Designing a minibinder against a transposase

The starting design is a 65-residue helical minibinder that rests its second and third helices against the target, a transposase.

Target sequence: MAMNGVGCRGNSPHYGRWPQHDFTSLKKLRPQSVTSRIQPGSDVIVCAEMDEQWGYVGAKSRQRWLFYAYDSLRKTVVAHVFGERTMATLGRLMSLLSPFDVVIWMTDGWPLYESRLKGKLHVISKRYTQRIERHNLNLRQHLARLGRKSLSFSKSVELHDKVIGHYLNIKHYQ

Starting binder: DEEFFESLRRLLEDAESGKMTRAEIAREAARILRKALSSGFDADDRRFQEALEEFLAKLEKLFSQ

A model of the two together, with the target as the first chain:
């Protein structure tokens, strides 16, 4: 039986608290978009790395980007959003990050990062590029263990976002 | 400013000695970096960025223990 895209019923072992039931159970997920492991106001994020991961819903022409910030010292994703690869999507991520005490912002050289991070300590670094490749690999490896071969989980935007968000909740936010 | 580079070096020595908690290291790093910015350090300066990258790499090693 196929569900919207690559379902949770692959032959891989179940990791964490993935729903193992029907499509309706997957739709009941309400994953948070911000970590609970870092306390705004008391914890300092010395270095936050930001990046975007390409994805799609249904057809590859229907792009759905994952934007996220990663605390490199705690090895914890701080927050994420989904959307088009635009300033508006990055702005939503920055709004989620605003309560946190971030000292260094680290990204690739995409001009929208430079524009949005004016006035902040912003570093564009080769070391950053290598870290992003490691993050991407770990996410893809985890999805493969769950029987998912790509970031595109389903043909539904809602399920795509909820499945990836649930993974981030289990691995990073809770 | 040479004070900045010396402050980072002293922090790393104190952190490597095991006398600091992770929270203390993070707060002291923030203080040093913010002081440098308020004193007019150019964030795009190559020497500054190289020192920052080395500092972060060493801190990541300490935080992995």
């Amino acid at each position: 039986m196929a569900m919207n895209g690559v379902g949770c019923r692959g032959n891989s072992p179940h990791y964490g608290r993935w729903p193992q039931h029907d499509f309706t159970s997957l739709k009941k997920l309400r994953p948070q978009s911000v970590t609970s492991r870092i306390q705004p106001g008391s914890d300092v994020i010395v270095c936050a790395e930001m990046d975007e991961q390409w994805g799609y819903v249904g057809a590859k022409s229907r792009q759905r980007w994952l934007f996220y910030a990663y605390d490199s010292l705690r090895k914890t994703v701080v927050a994420h959003v989904f959307g088009e690869r635009t300033m508006a999507t990055l702005g939503r991520l920055m709004s989620l990050l605003s309560p946190f005490d971030v000292v260094i912002w680290m990204t690739d050289g995409w001009p929208l990062y430079e524009s949005r991070l004016k006035g902040k300590l912003h570093v564009i670094s080769k070391r950053y590029t290598q870290r992003i490749e490691r993050h991407n690999l770990n996410l893809r490896q985890h999805l493969a263990r769950l029987g998912r071969k790509s970031l595109s989980f389903s043909k539904s935007v809602e399920l795509h976002d909820k499945v990836i968000g649930h993974y981030l909740n289990i691995k990073h936010y809770q | 400013d040479e004070e900045f580079f010396e402050s980072l070096r002293r922090l790393l020595e104190d952190a490597e000695s095991g006398k600091m908690t992770r929270a203390e290291i993070a707060r002291e790093a923030a203080r040093i970096l913010r002081k440098a910015l308020s004193s007019g350090f150019d964030a795009d300066d190559r020497r500054f960025q190289e020192a920052l990258e080395e500092f972060l790499a060493k801190l990541e090693k300490l935080f992995s223990q």

The binder's A29, L33, L37, F48, L52 and L56 cover a hydrophobic patch formed by target V46, C47, V103, I104 and L121, while its L59 and F63 meet target L73. Around this core, binder R34 pairs with target D101, and binder E60 with target R127 and R131. All structures and changes in binding here come from computation, not measurement. Each variant is built on the baseline, the best design so far.

1. With L52V and E60Q, predicted binding is essentially unchanged. The shorter valine nearly loses touch with target I104. Glutamine gives up both arginine salt bridges, but escapes the repulsion of target E49 and adds a hydrogen bond to target Y128. Gains and losses may cancel, and the starting design remains the baseline.

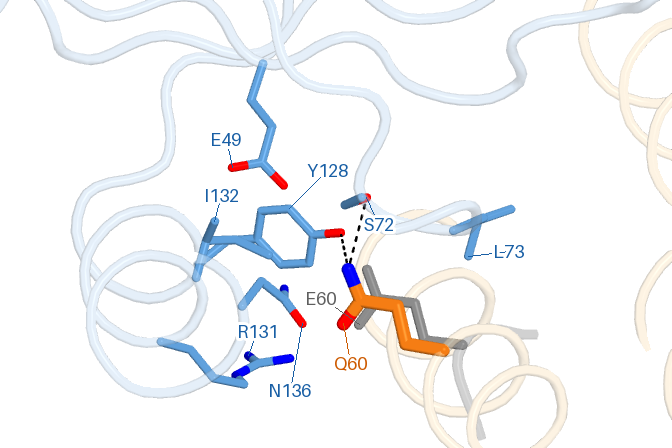
E60Q near target E49, S72, Y128 and R131, with the old side chain gray, the new one orange and target residues blue. The close-ups each come from a single predicted structure, whose polar contacts are dashed; only those that persist from model to model count as bonds in the text.

2. Q49H and E53V together improve predicted binding. Where glutamine only grazed the target, histidine lies against its Y128 and I132 and hydrogen-bonds to the Q130 backbone. Valine trades a hydrogen bond to target S125 for contact with Q130 and I132. The binder repositions, pairing its D44 with target R127 and drawing its E60 away from target E49, so the benefit may be spread widely. Both changes enter the baseline.

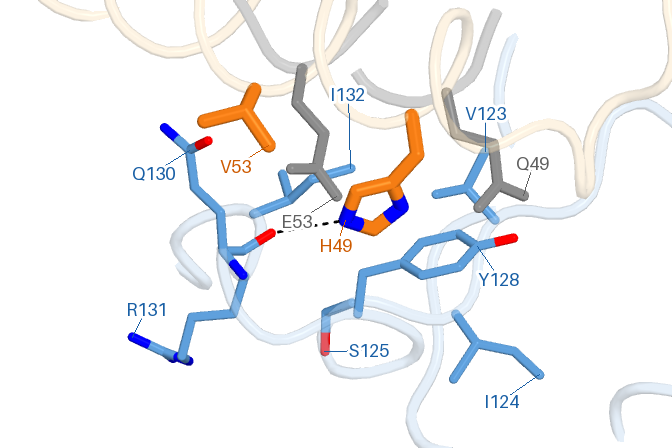
Q49H and E53V beside target S125, Y128, Q130 and I132.

3. A29R ranks far worse. Alanine sits against target V46, and with arginine there the binder cannot be placed reliably. This spot probably lacks room for a long, charged side chain.

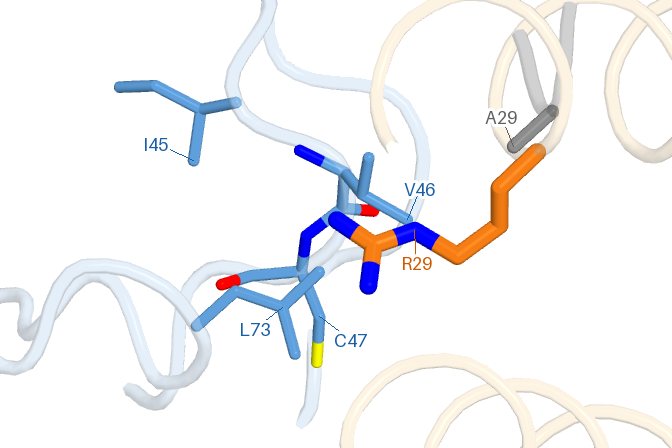
A29R near target V46, with the variant superimposed on the baseline's pose.

4. Predicted affinity falls sharply with A29W and R34H, and no dependable binding arrangement emerges. Tryptophan may crowd target V46, while histidine is unlikely to replace arginine's salt bridge to target D101 and hydrogen bond to the V102 backbone. Either could contribute.

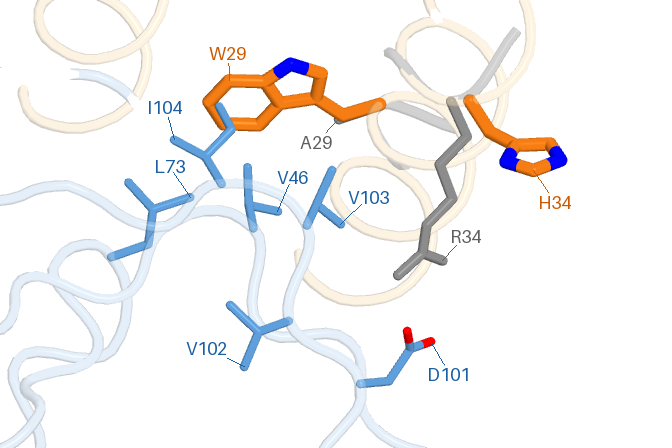
A29W and R34H near target V46, D101 and V102, overlaid on the baseline's pose.

5. The variant carrying H49I, V53K and L56W is predicted to bind more weakly. Positions 49 and 53 both leave target I132 for V123. Tryptophan reaches target V46 and M106 but loses leucine's contact with I104. The binder moves, bringing its E60 back near target E49 and its R22 near target K75, two repulsive pairings that may add to the cost.

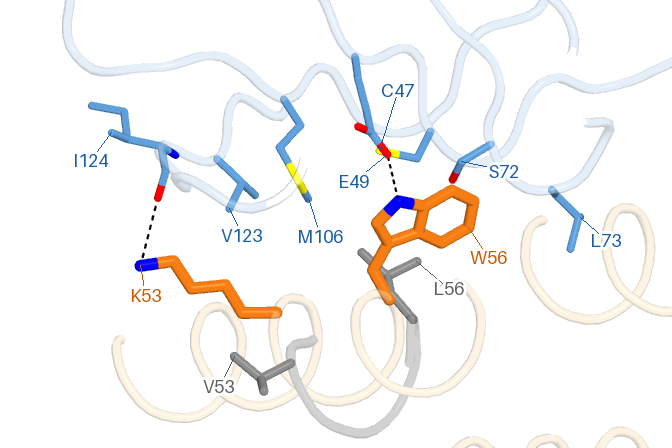
V53K and L56W among target C47, E49, M106, V123 and I124.

6. L59T and E60D weaken the modelled interaction. Threonine still meets target L73, though with less nonpolar surface. Aspartate keeps the salt bridge that glutamate makes to target K75 in this baseline, and hydrogen-bonds to target H135. The loss may instead reflect the binder's shift, which separates its H49 from target I132.

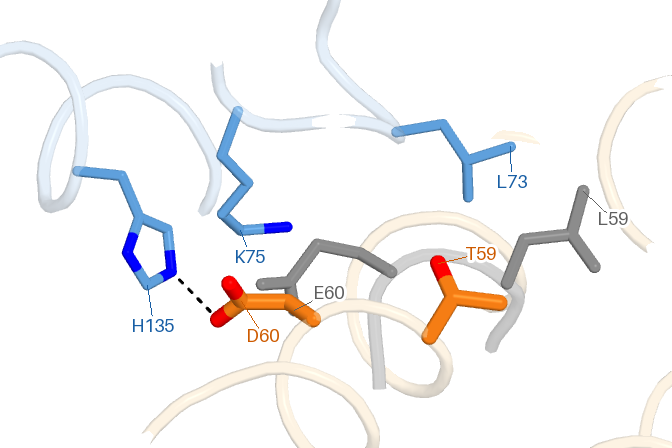
L59T and E60D beside target L73, K75 and H135.

7. With A29K, F63A and S64D, predicted binding is greatly reduced. The complex is too uncertain for new contacts to be read. The changes put at risk the packing against target V46 and L73 and serine's hydrogen bond to target K75. Lysine at 29 is a natural suspect, given the result with arginine, but it is not tested alone.

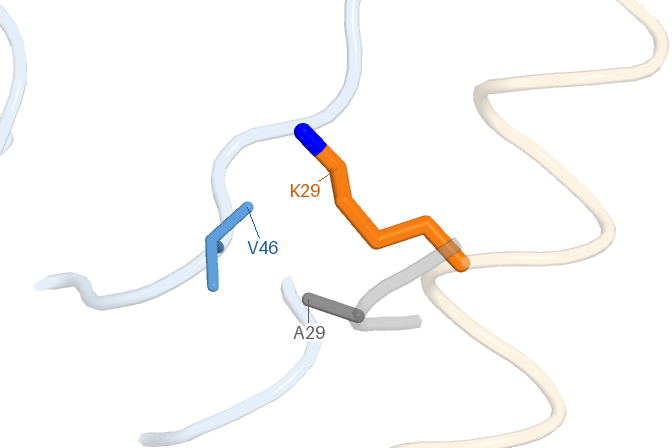
A29K next to target V46.

8. R27K with L56E ranks much worse. Position 27 loses only a faint contact with target S42 and V44. Glutamate replaces a leucine nestled against target C47 and I104, placing a negative charge near target E49 as the binder shifts. A new salt bridge to target R131 apparently cannot pay for charging this hydrophobic site.

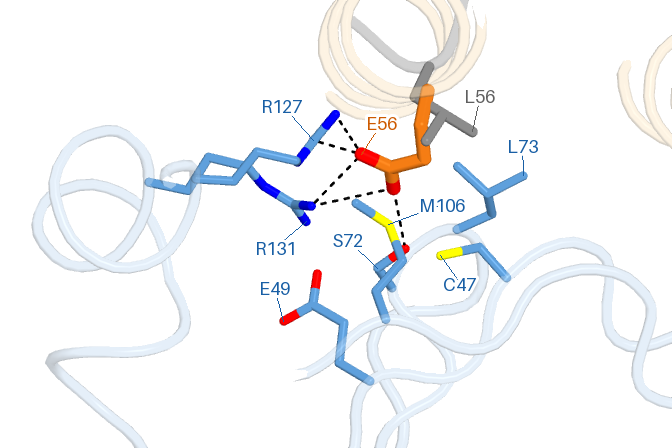
L56E among target C47, E49, S72, M106 and R131.

9. Predicted affinity falls with R46K and L59M. Lysine loses arginine's contact with target Y128, and the binder's nearby D44 lets go of target R127 and Y128. Methionine still touches target L73, so the visible damage lies near the start of the third helix, though neither change is isolated.

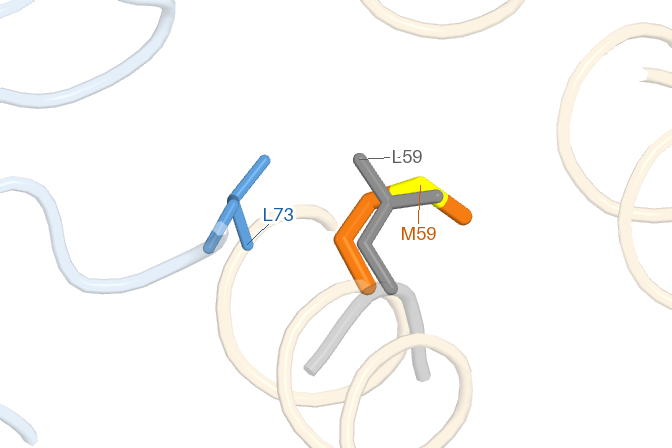
L59M against target L73.

10. Combining D45P, R46W and E60Q reduces predicted binding. Neither proline nor tryptophan keeps hold of target Y128, and binder D44 again loses its partners. Glutamine hydrogen-bonds to the backbone of target E133 but forfeits the salt bridge to K75. Losses at both ends of the helix plausibly add up.

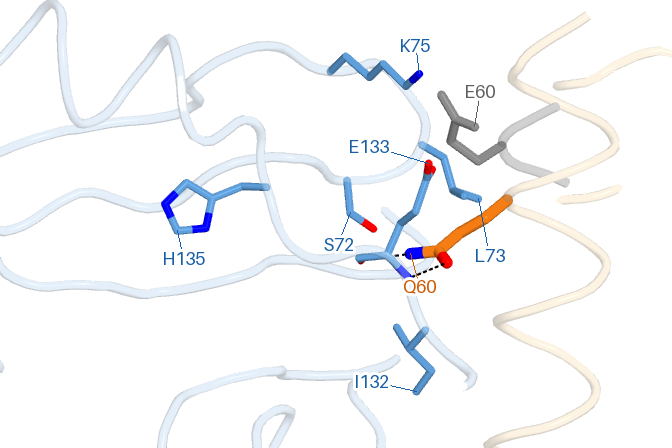
E60Q near target L73, K75, E133 and H135.

11. The modelled interaction gets weaker with R34Y, L37M and A43R. Tyrosine turns the salt bridge with target D101 into a hydrogen bond, methionine stays against target L121, and the new arginine reaches the backbone of target G119 and K120. These additions may be worth less than the lost charge pair.

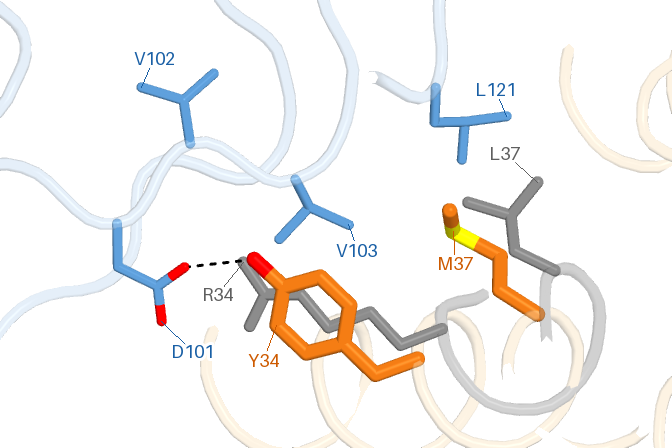
R34Y and L37M beside target D101, V103 and L121.

12. L59V alone ranks worse. Valine still contacts target L73, but binder A26 parts from target V44 and binder L56 from target I104. Leucine's shape seems to help seat the wider interface.

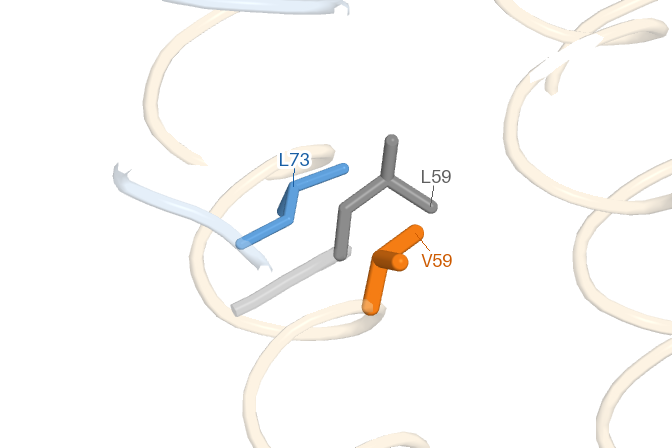
L59V against target L73.

13. D44T together with L59V is predicted to bind far more weakly. Threonine loses aspartate's salt bridge to target R127 and its backbone hydrogen bond to Y128, and binder H49 slips off target Y128 and I132. Since L59V alone costs less, D44T appears to add its own penalty in this setting.

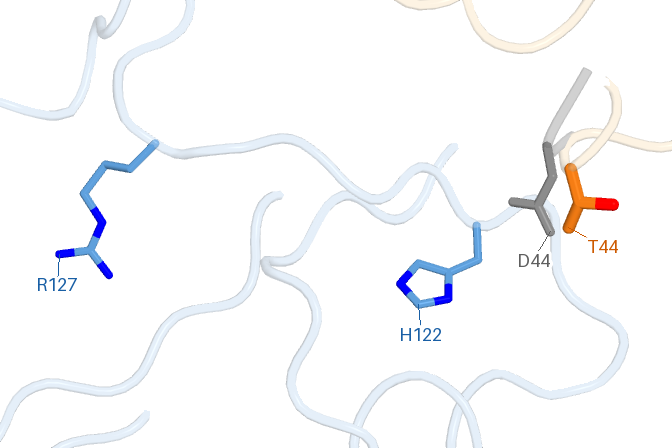
D44T near target H122 and R127.

14. Predicted affinity rises with E54D, A57I and K61E. None of these positions previously held a lasting contact. Now aspartate pairs with target R127, glutamate pairs with target R131, and isoleucine lies against both arginines and Y128. Acids flanking a hydrophobic residue appear to suit this basic helix, even though binder D44 loses its contacts. All three changes join the baseline.

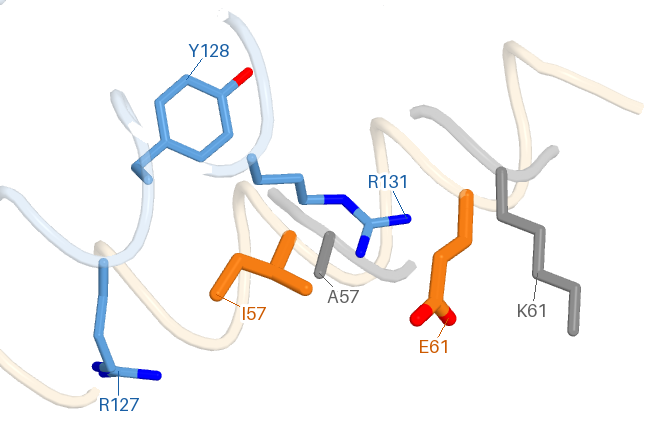
E54D, A57I and K61E facing target R127, Y128 and R131.

15. L33I ranks better. Isoleucine touches the same target residues as leucine, V103 and I104, while binder H49 gains target V123 and binder L37 loses target L121. The branched side chain may fit more snugly, but the contacts offer no clear explanation. The change is carried forward.

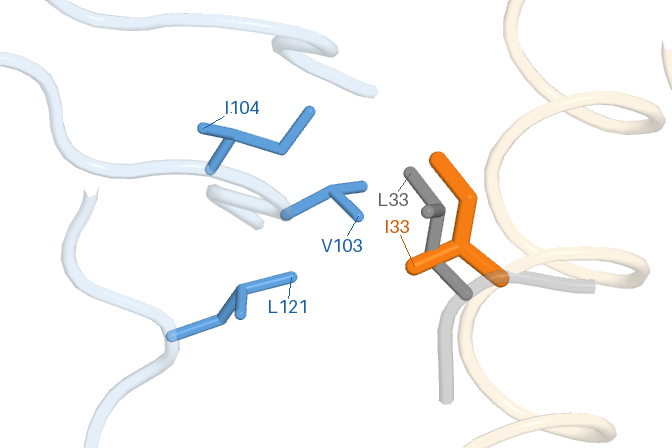
L33I beside target V103, I104 and L121.

16. With L56W and F63W, predicted binding is reduced. Tryptophan at 56 adds hydrogen bonds to target S72 and Y128 but again gives up I104, while the one at 63 simply stays on target L73. Binder E60 and S64 both lose target K75, suggesting that the extra bulk displaces the end of the helix.

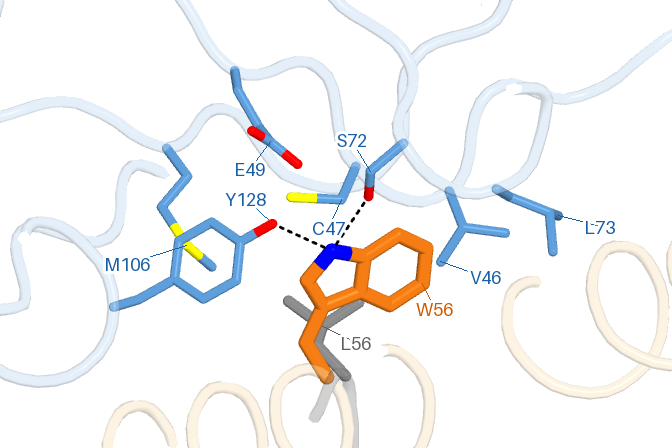
L56W among target V46, C47, S72, L73 and Y128.

The best design overall is variant 15, which carries L33I, Q49H, E53V, E54D, A57I and K61E. It ranks far better than the start, and its interface is predicted with confidence.

Final binder: DEEFFESLRRLLEDAESGKMTRAEIAREAARIIRKALSSGFDADDRRFHEALVDFLIKLEELFSQ

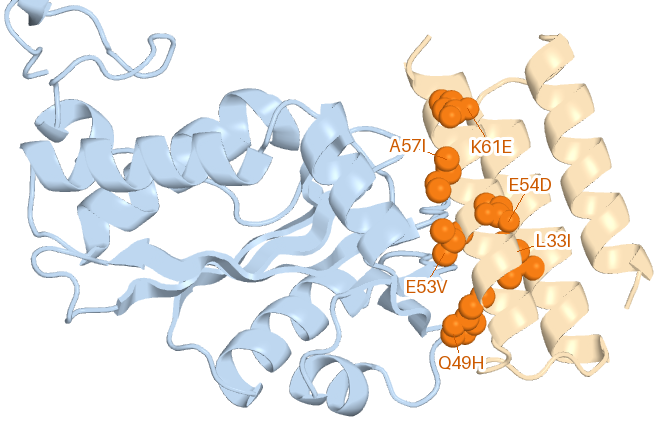
The final complex, with the target pale blue, the binder pale orange and side chains that differ from the start as orange spheres.

For this target, the predictions favor a closely fitted hydrophobic core: a small alanine at binder position 29 against target V46, isoleucine at 33 against V103 and I104, leucine at 56 against C47 and I104, and leucine at 59 with phenylalanine at 63 against L73. They also favor the pairing of histidine at 49 and valine at 53.

Around the core, the favored designs match charges. Binder R34 meets target D101, acids at 54, 60 and 61 meet target R127, R131 and K75, and isoleucine at 57 lies along the arginines and Y128. The predictions argue against long or bulky residues at 29, valine at 59 and, less directly, charge or tryptophan at 56. Much of this evidence comes from grouped changes, so it supports the overall pattern more firmly than each individual choice.